The starting design is a 78-residue minibinder that lays one strand alongside a strand of its target and rests two helices on the neighboring surface. The target is a FAS1-like dehydratase domain-containing protein from Halobacillus litoralis.

Target sequence: MMVEEKWVDHTLESSSILVHPNEIPSFAEAIFLKDPIYYDVEAAKAHGYSHIPLPATMPVTFWKKFDIPWLDGLGGVIHAKQSFEYKTTLVADREYQATLSLDKVETKESSLVMMEFLHHTLSIYHLNVLQCKVYTTLIVKGGESP

Starting binder sequence: QEFYTEVKGPDGKTRSSAELEAGGVDVSGMSEEEQLALVKEVMKRAKKFYPDDPLIQQAIAAALSVKGKYWPLAALEQ

Backbone model:
Amino acid sequence: MMVEEKWVDHTLESSSILVHPNEIPSFAEAIFLKDPIYYDVEAAKAHGYSHIPLPATMPVTFWKKFDIPWLDGLGGVIHAKQSFEYKTTLVADREYQATLSLDKVETKESSLVMMEFLHHTLSIYHLNVLQCKVYTTLIVKGGESP
Amino acid sequence: QEFYTEVKGPDGKTRSSAELEAGGVDVSGMSEEEQLALVKEVMKRAKKFYPDDPLIQQAIAAALSVKGKYWPLAALEQ
């Protein structure tokens, strides 16, 4: 019913990704992030950035750049955890490319439902140099009792 | 089930999202009810800015989750 094993180790590639500076304040406000470097390019440059940096969790939004076949038709997909490994801070107005892979599917049975834990790696590159990896675990539940 | 966000910076240090992105909001002294109210407000903002992306909405709300504490989507929408 849930995710087929054929998708394990399957890798998707994105087109070019560009975060416009005006997208960053909206994300920062949503999570109460108030540091001026996320709002003011001159403040960011004074702190050594070339442009406004992305908030540390914002790279998860790069998932929007993918059409993810192993999630098609799944009803209730739950976000369980995320981890970010930075080699370099991401910034606005820089072109990135990304890959998204399904690394592993773990099946766990609770007292009421079967759950599948889908472990993903999002890898973000600039000029073919790795900048950041984002690990995301999603949960898909099987059939439910009334 | 462990629900959390962690960030490993270029310096190699791992920090929780609360240490990095709580935006000057000190959640360490909040009751569970106060933290849930804050996370619900984050979800409201996430839905406003990313209305068509429920996984992104959840990921944004997870930025305030304290390691070891569970905030399932159903609880955030009650």

Binder residues Tyr4 to Lys8 pair through backbone hydrogen bonds with the target stretch from Ala80 to Tyr86. The binder's first helix covers target Ala30 and Phe32, while its second meets target Val60, Thr61 and His79. All structures and binding outcomes here come from computation, not experiment. Each variant makes its swaps in the binder that is the running best at the time.

What does K8G/L20R do, given that binder Lys8 pairs with the target strand and touches its Glu85, while binder Leu20 grazes target Leu33?

Result: Affinity is expected to stay about the same, and the starting design stands. Gly8 loses the Glu85 contact but keeps the backbone hydrogen bonds, which need no side chain. Arg20 finds no steady partner.

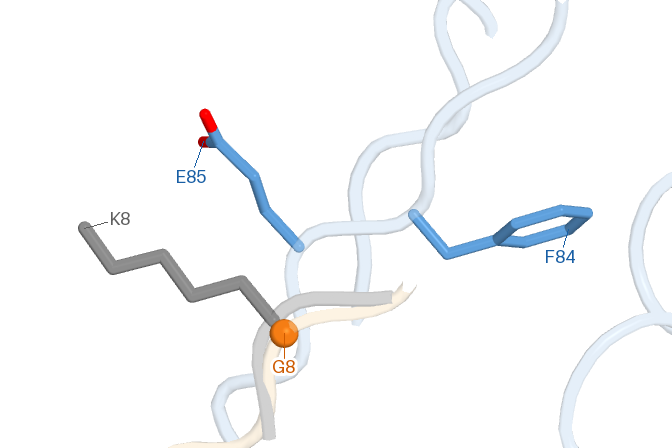
K8G beside target Phe84 and Glu85, with the old side chain gray, the new residue orange and target residues blue. In every panel, a dashed line is a polar contact in that particular model; the text goes by what most predictions agree on, which may be fewer bonds.

Binder Tyr50 rests on target Thr61, and binder Ala59 meets target Val60, His79 and Gln82. How does Y50N/A59I fare?

Result: The variant is expected to reduce affinity and is dropped. It yields no reliable pose. Isoleucine may crowd a space suited to alanine, though losing the tyrosine ring could also matter.

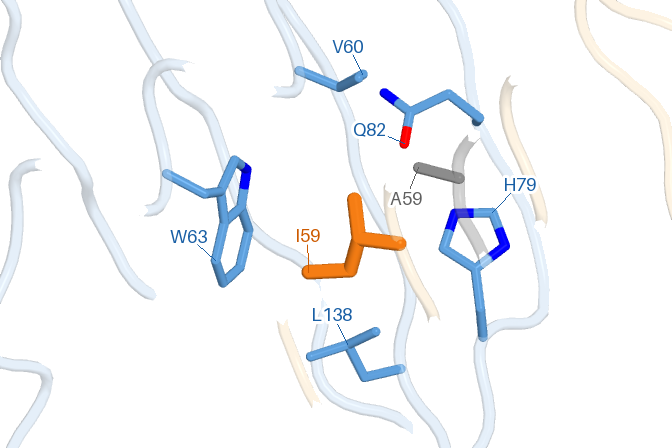
A59I among target Val60, Trp63, His79, Gln82 and Leu138.

What follows from F49Y/Q58D, where binder Phe49 touches target Ser26 and Ala30, and binder Gln58 hydrogen-bonds to the backbone of target Val77 and His79?

Result: Reduced affinity is expected, so neither swap stays. Tyr49 gains a hydrogen bond to target Glu29, but Asp58 loses both backbone bonds, plausibly because aspartate is shorter and cannot donate. The salt bridge from binder Asp53 to target Lys64 also disappears.

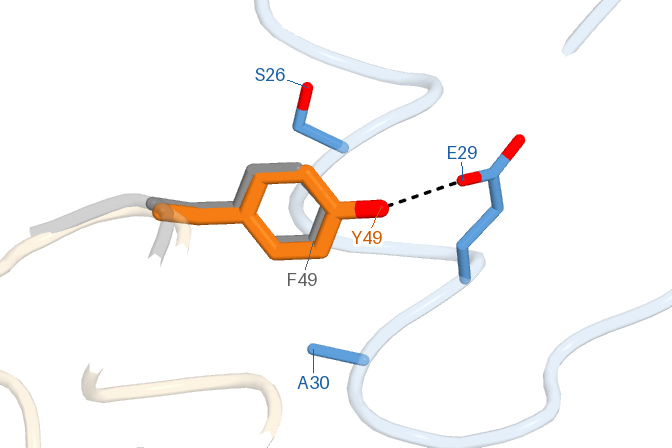
F49Y near target Ser26, Glu29 and Ala30.

Binder Gln1 lies against target Phe117, and binder Ala22 brushes target Phe32. What comes of Q1N/A22S?

Result: Predicted affinity hardly moves, and the running best is unchanged. Asn1 has no lasting contact, while Ser22 hydrogen-bonds to target Asp35, perhaps an even trade.

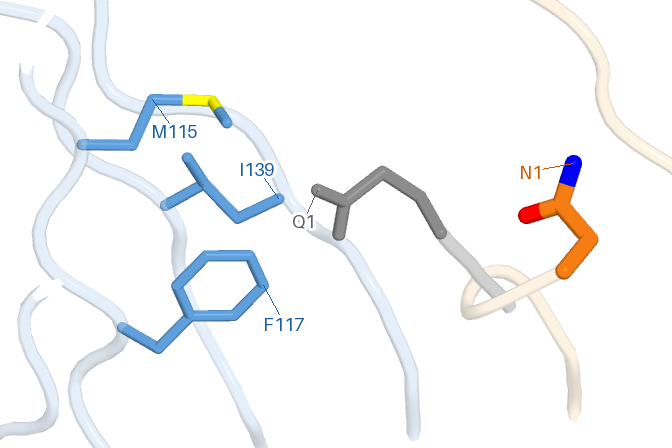
Q1N near target Met115, Phe117 and Ile139.

How does V7I/V42I do, with binder Val7 against target Ala56, Phe84 and Tyr86, and binder Val42 against target Ala30 and Phe32?

Result: The pair is expected to leave affinity much as it was and is not kept. Ile7 has the same partners and Ile42 retains Phe32, so an extra methyl group seems tolerable at each site.

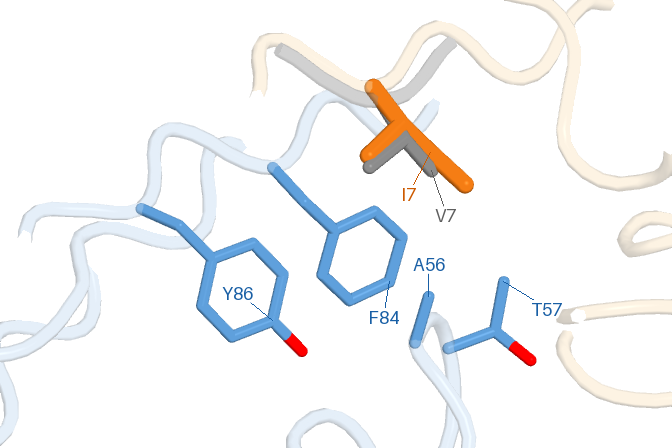
V7I among target Ala56, Thr57, Phe84 and Tyr86.

What about V7W/A59L, which changes that same Val7 along with binder Ala59, the neighbor of target Val60 and His79?

Result: These swaps are expected to reduce affinity and are discarded. With no trustworthy pose, the cause is uncertain. Both variants that enlarge Ala59 suffer, suggesting tight space, but tryptophan could be too bulky as well.

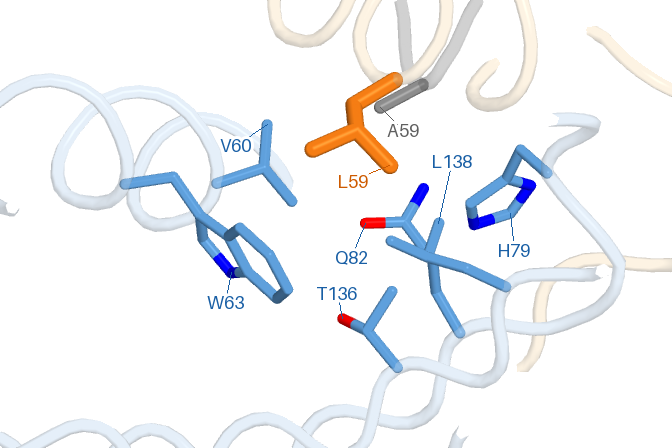
A59L among target Val60, Trp63, His79, Gln82 and Leu138.

Binder Leu20 skims target Leu33, and binder Val42 sits on target Ala30 and Phe32. What is the effect of L20I/V42S?

Result: This variant is expected to enhance affinity and becomes the running best. Ser42 keeps the Phe32 contact and hydrogen-bonds to the backbone of Ala30, while Ile20 only brushes target Ala56. The new bond is a likely contributor, although neither swap is tested alone.

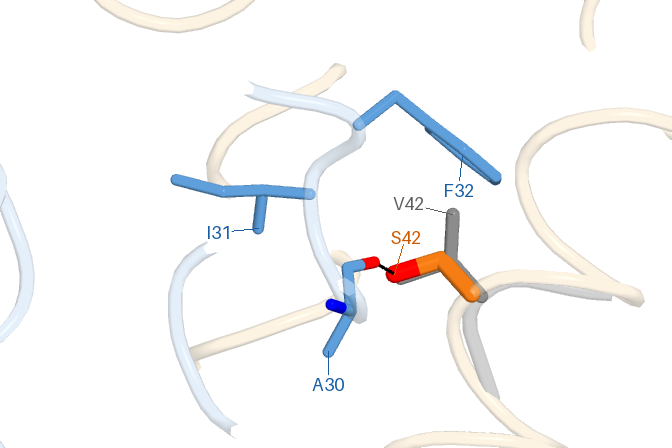
V42S beside target Ala30, Ile31 and Phe32.

Binder Glu41 and Ser42 both touch target Phe32, and the serine bonds to target Ala30. How does E41Y/S42L compare?

Result: Expected affinity is reduced, and the running best holds. Neither new residue keeps steady contact with the target, and binder Val25 also leaves Phe32. The larger side chains may disturb how the helix sits.

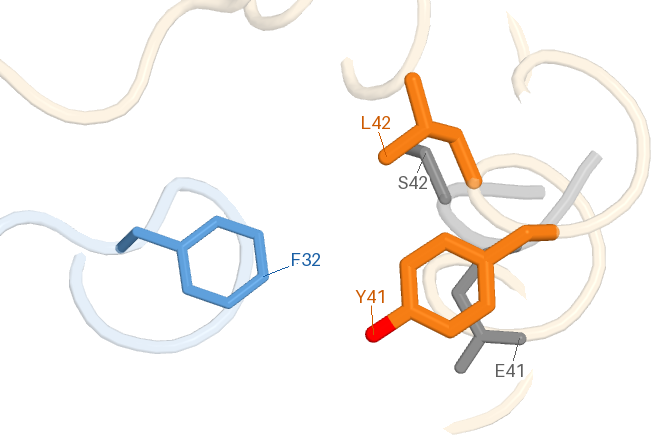
E41Y/S42L near target Phe32, with the old binder laid onto the new pose.

What does S17A/A63S bring, when binder Ser17 has no regular partner and binder Ala63 touches target Thr57?

Result: No real change in affinity is expected, so the swaps are left behind. Ala17 stays out of contact. Ser63 hydrogen-bonds to Thr57 and reaches target Ile31, gains that may only repay the cost of taking a hydroxyl out of water.

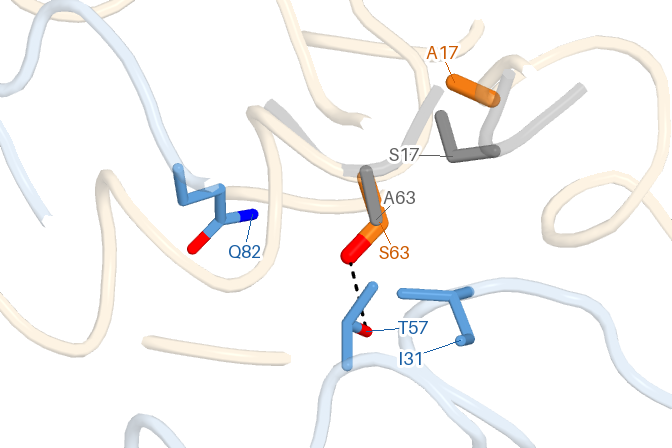
S17A/A63S with target Ile31, Thr57 and Gln82.

In the running best, binder Lys8 adds a salt bridge with target Glu85 to its strand pairing, and binder Pro10 touches target Tyr86 and Lys87. What happens with K8D/P10L?

Result: Affinity is predicted to be about level, and the variant is not adopted. Asp8 loses the salt bridge and the backbone bond to Tyr86, while Leu10 holds only Tyr86. New contacts elsewhere, including binder Tyr50 with target Lys64, may compensate.

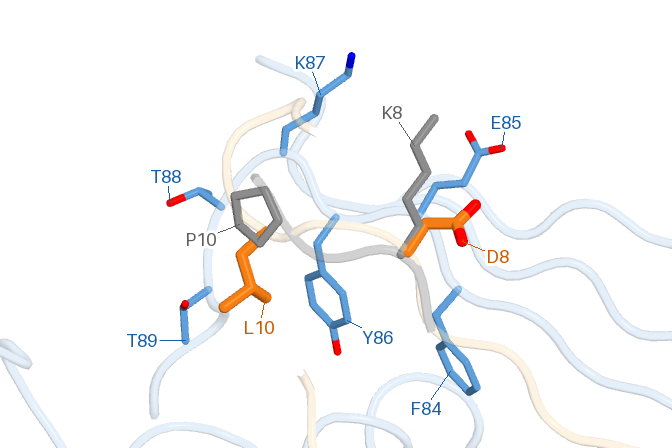
K8D/P10L along target Phe84 to Thr89.

Binder Thr5 hydrogen-bonds to target Gln82 and touches target Phe84, while binder Lys8 bridges to target Glu85. Where does T5V/K8R lead?

Result: It is expected to reduce affinity and is set aside. Val5 packs as threonine does but lacks the hydroxyl for the hydrogen bond. Arg8 loses the salt bridge, a loss the previous variant tolerates, so suspicion falls on T5V.

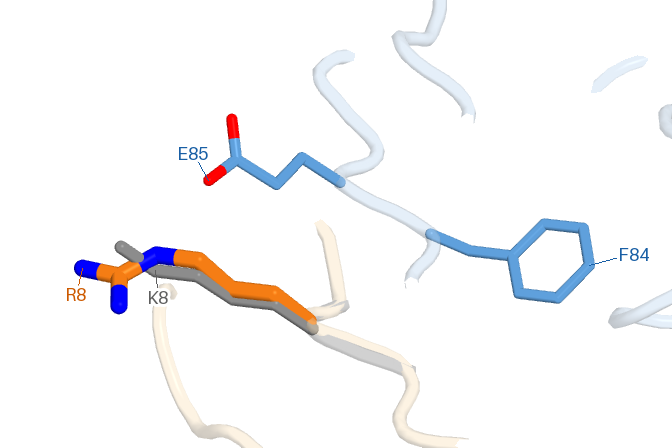
K8R beside target Phe84 and Glu85.

Binder Glu21 lies against target Pro55 and Ala56 and hydrogen-bonds to the backbone of target Ala56 and Thr57, whereas binder Tyr70 has no steady target contact. How does E21G/Y70K fare?

Result: The variant is expected to enhance affinity greatly and is the new running best. Gly21 merely grazes target Ile31 and Leu33, and Lys70 stays off the interface. Elsewhere, binder Glu2 gains a salt bridge to target Lys108 and contact with target Phe117, and binder Phe3 reaches target Ile139. Glycine may free the loop and let the binder settle differently, but the local contacts do not explain the gain, and neither swap is isolated.

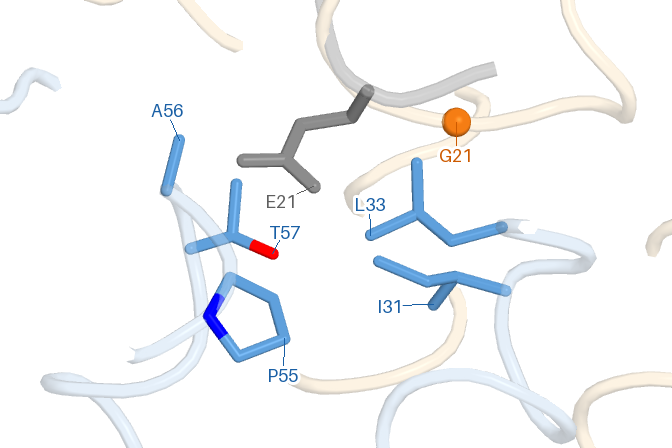
E21G near target Ile31, Leu33, Pro55, Ala56 and Thr57.

What does T5N/L38F do, with binder Thr5 engaging target Gln82 and Phe84, and binder Leu38 resting on target Phe32?

Result: A large reduction in affinity is expected, and the running best stays. Phe38 still meets Phe32. Asn5 keeps the Gln82 hydrogen bond but loses Phe84, perhaps for want of threonine's methyl group. Binder Glu2 also lets go of target Lys108 and Phe117.

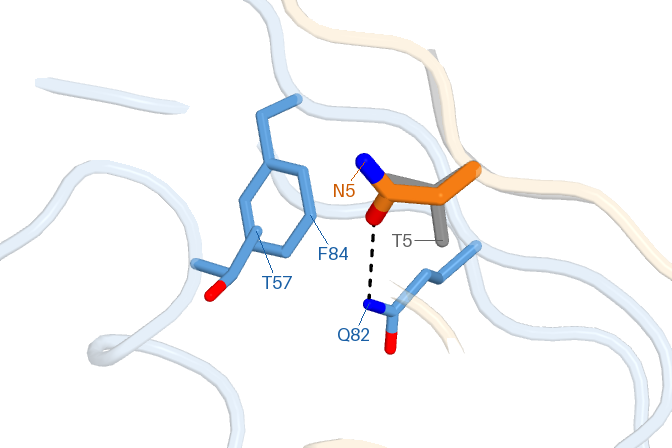
T5N near target Thr57, Gln82 and Phe84.

Binder Lys8 now makes only backbone bonds, to target Phe84 and Tyr86, and binder Leu64 touches target Phe32. What comes of K8M/L64Q?

Result: The pair is expected to reduce affinity sharply and is rejected. Met8 adds contact with target Glu85, and Gln64 bonds to the backbone of target Ile31. The cost may lie in placing a polar amide against Phe32, or in binder Glu2 again losing target Lys108 and Phe117.

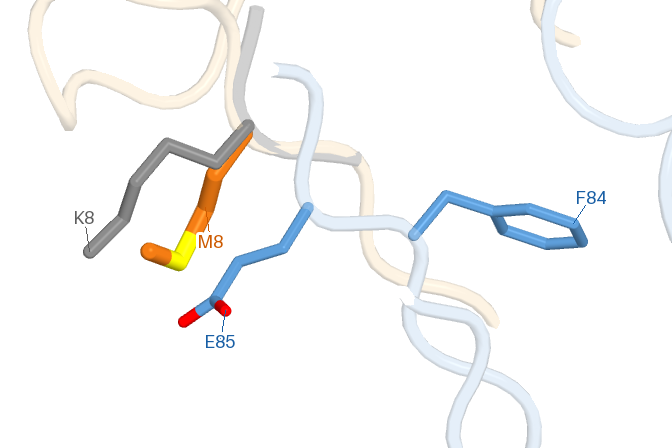
K8M beside target Phe84 and Glu85.

Binder Tyr4 lies on target Lys81 and pairs with target Gln82, while binder Arg45 bonds to the backbone of target Glu29 and covers target Ala30 and Phe32. How does Y4E/R45P compare?

Result: Predicted affinity is greatly reduced, so both swaps are dropped. Glu4 keeps the tyrosine's partners, but Pro45 retains only Ala30 and probably distorts the helix, since proline lacks a backbone NH. The same Glu2 contacts vanish.

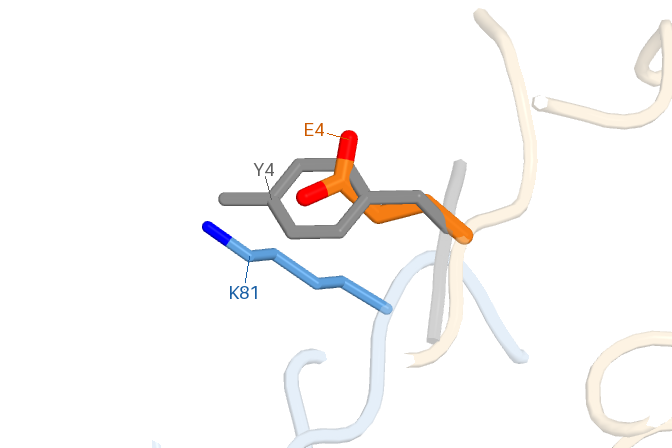
Y4E beside target Lys81.

What follows from Y4M/F49Y, given binder Tyr4 on target Lys81 and binder Phe49 on target Ser26?

Result: This variant is expected to reduce affinity substantially and is not kept. Met4 stays paired but shifts its packing to target Ala80, and Tyr49 hydrogen-bonds to target Glu29. Binder Glu2 loses those same contacts and binder Phe3 loses target Ile78, suggesting a disturbed N-terminus. F49Y is also suspect, as both variants carrying it fare worse.

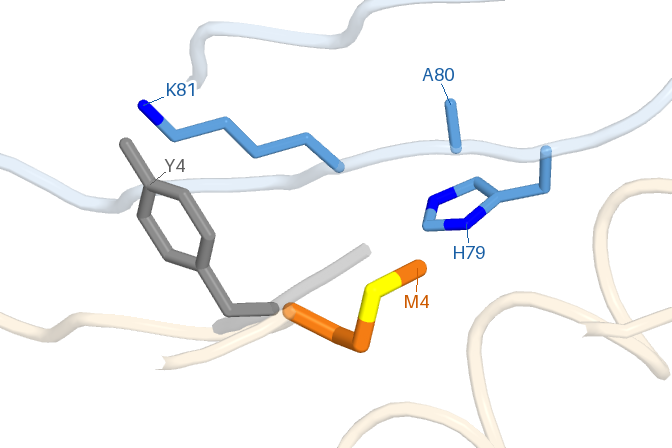
Y4M near target His79, Ala80 and Lys81.

Binder Lys8 pairs with target Phe84 and Tyr86, and binder Gly21 lightly touches target Ile31 and Leu33. What is the effect of K8G/G21S?

Result: Strongly reduced affinity is expected, leaving the running best in place. Gly8 preserves the pairing and Ser21 grazes Leu33, but binder Glu2 parts from target Lys108 and Phe117. Because K8G is tolerated in an earlier pairing, G21S is the likelier cause, perhaps through lost loop flexibility.

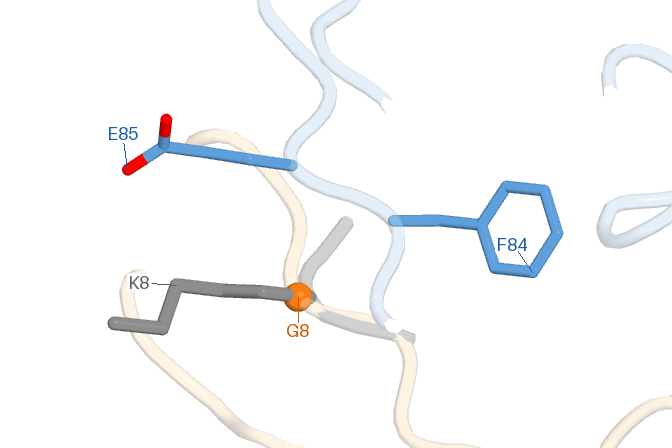
K8G beside target Phe84 and Glu85.

The best design overall carries L20I/E21G/V42S/Y70K. It is expected to enhance affinity greatly over the start, and its interface is modelled with confidence.

Final binder sequence: QEFYTEVKGPDGKTRSSAEIGAGGVDVSGMSEEEQLALVKESMKRAKKFYPDDPLIQQAIAAALSVKGKKWPLAALEQ

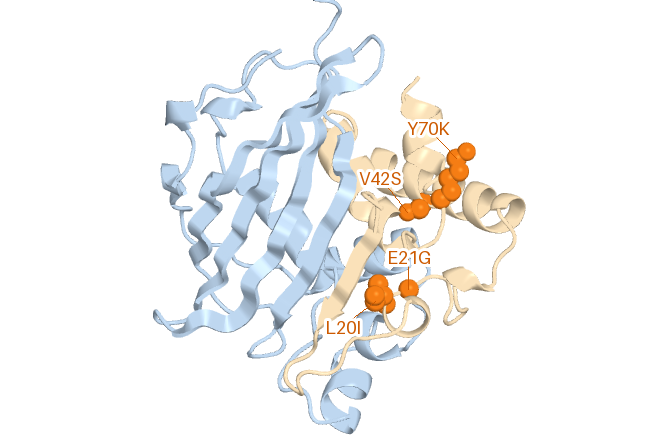
The final complex, with the target pale blue, the binder pale orange and side chains that differ from the start as orange spheres.

The predictions favor a binder strand that pairs with target Gln82, Phe84 and Tyr86. On that strand, Thr5 offers both a hydroxyl and a packing surface, position 7 takes valine or isoleucine, and position 8 seems to work mainly through its backbone. Contacts from binder Glu2 to target Lys108 and Phe117 accompany the large predicted gain and are missing in every large loss, though Glu2 itself is never swapped.

Around target Ala30 and Phe32, the favored binder combines a small hydrogen-bonding Ser42 with Arg45 and nonpolar Leu38 and Leu64. It also keeps a flexible Gly21, a Gln58 long enough to reach the target backbone, and a small Ala59. Judging from paired swaps, the predictions argue against bulk at binder position 59, leucine at 42, aspartate at 58, tyrosine at 49, proline at 45 and replacing Tyr4. An added hydrogen bond does not by itself promise higher predicted affinity.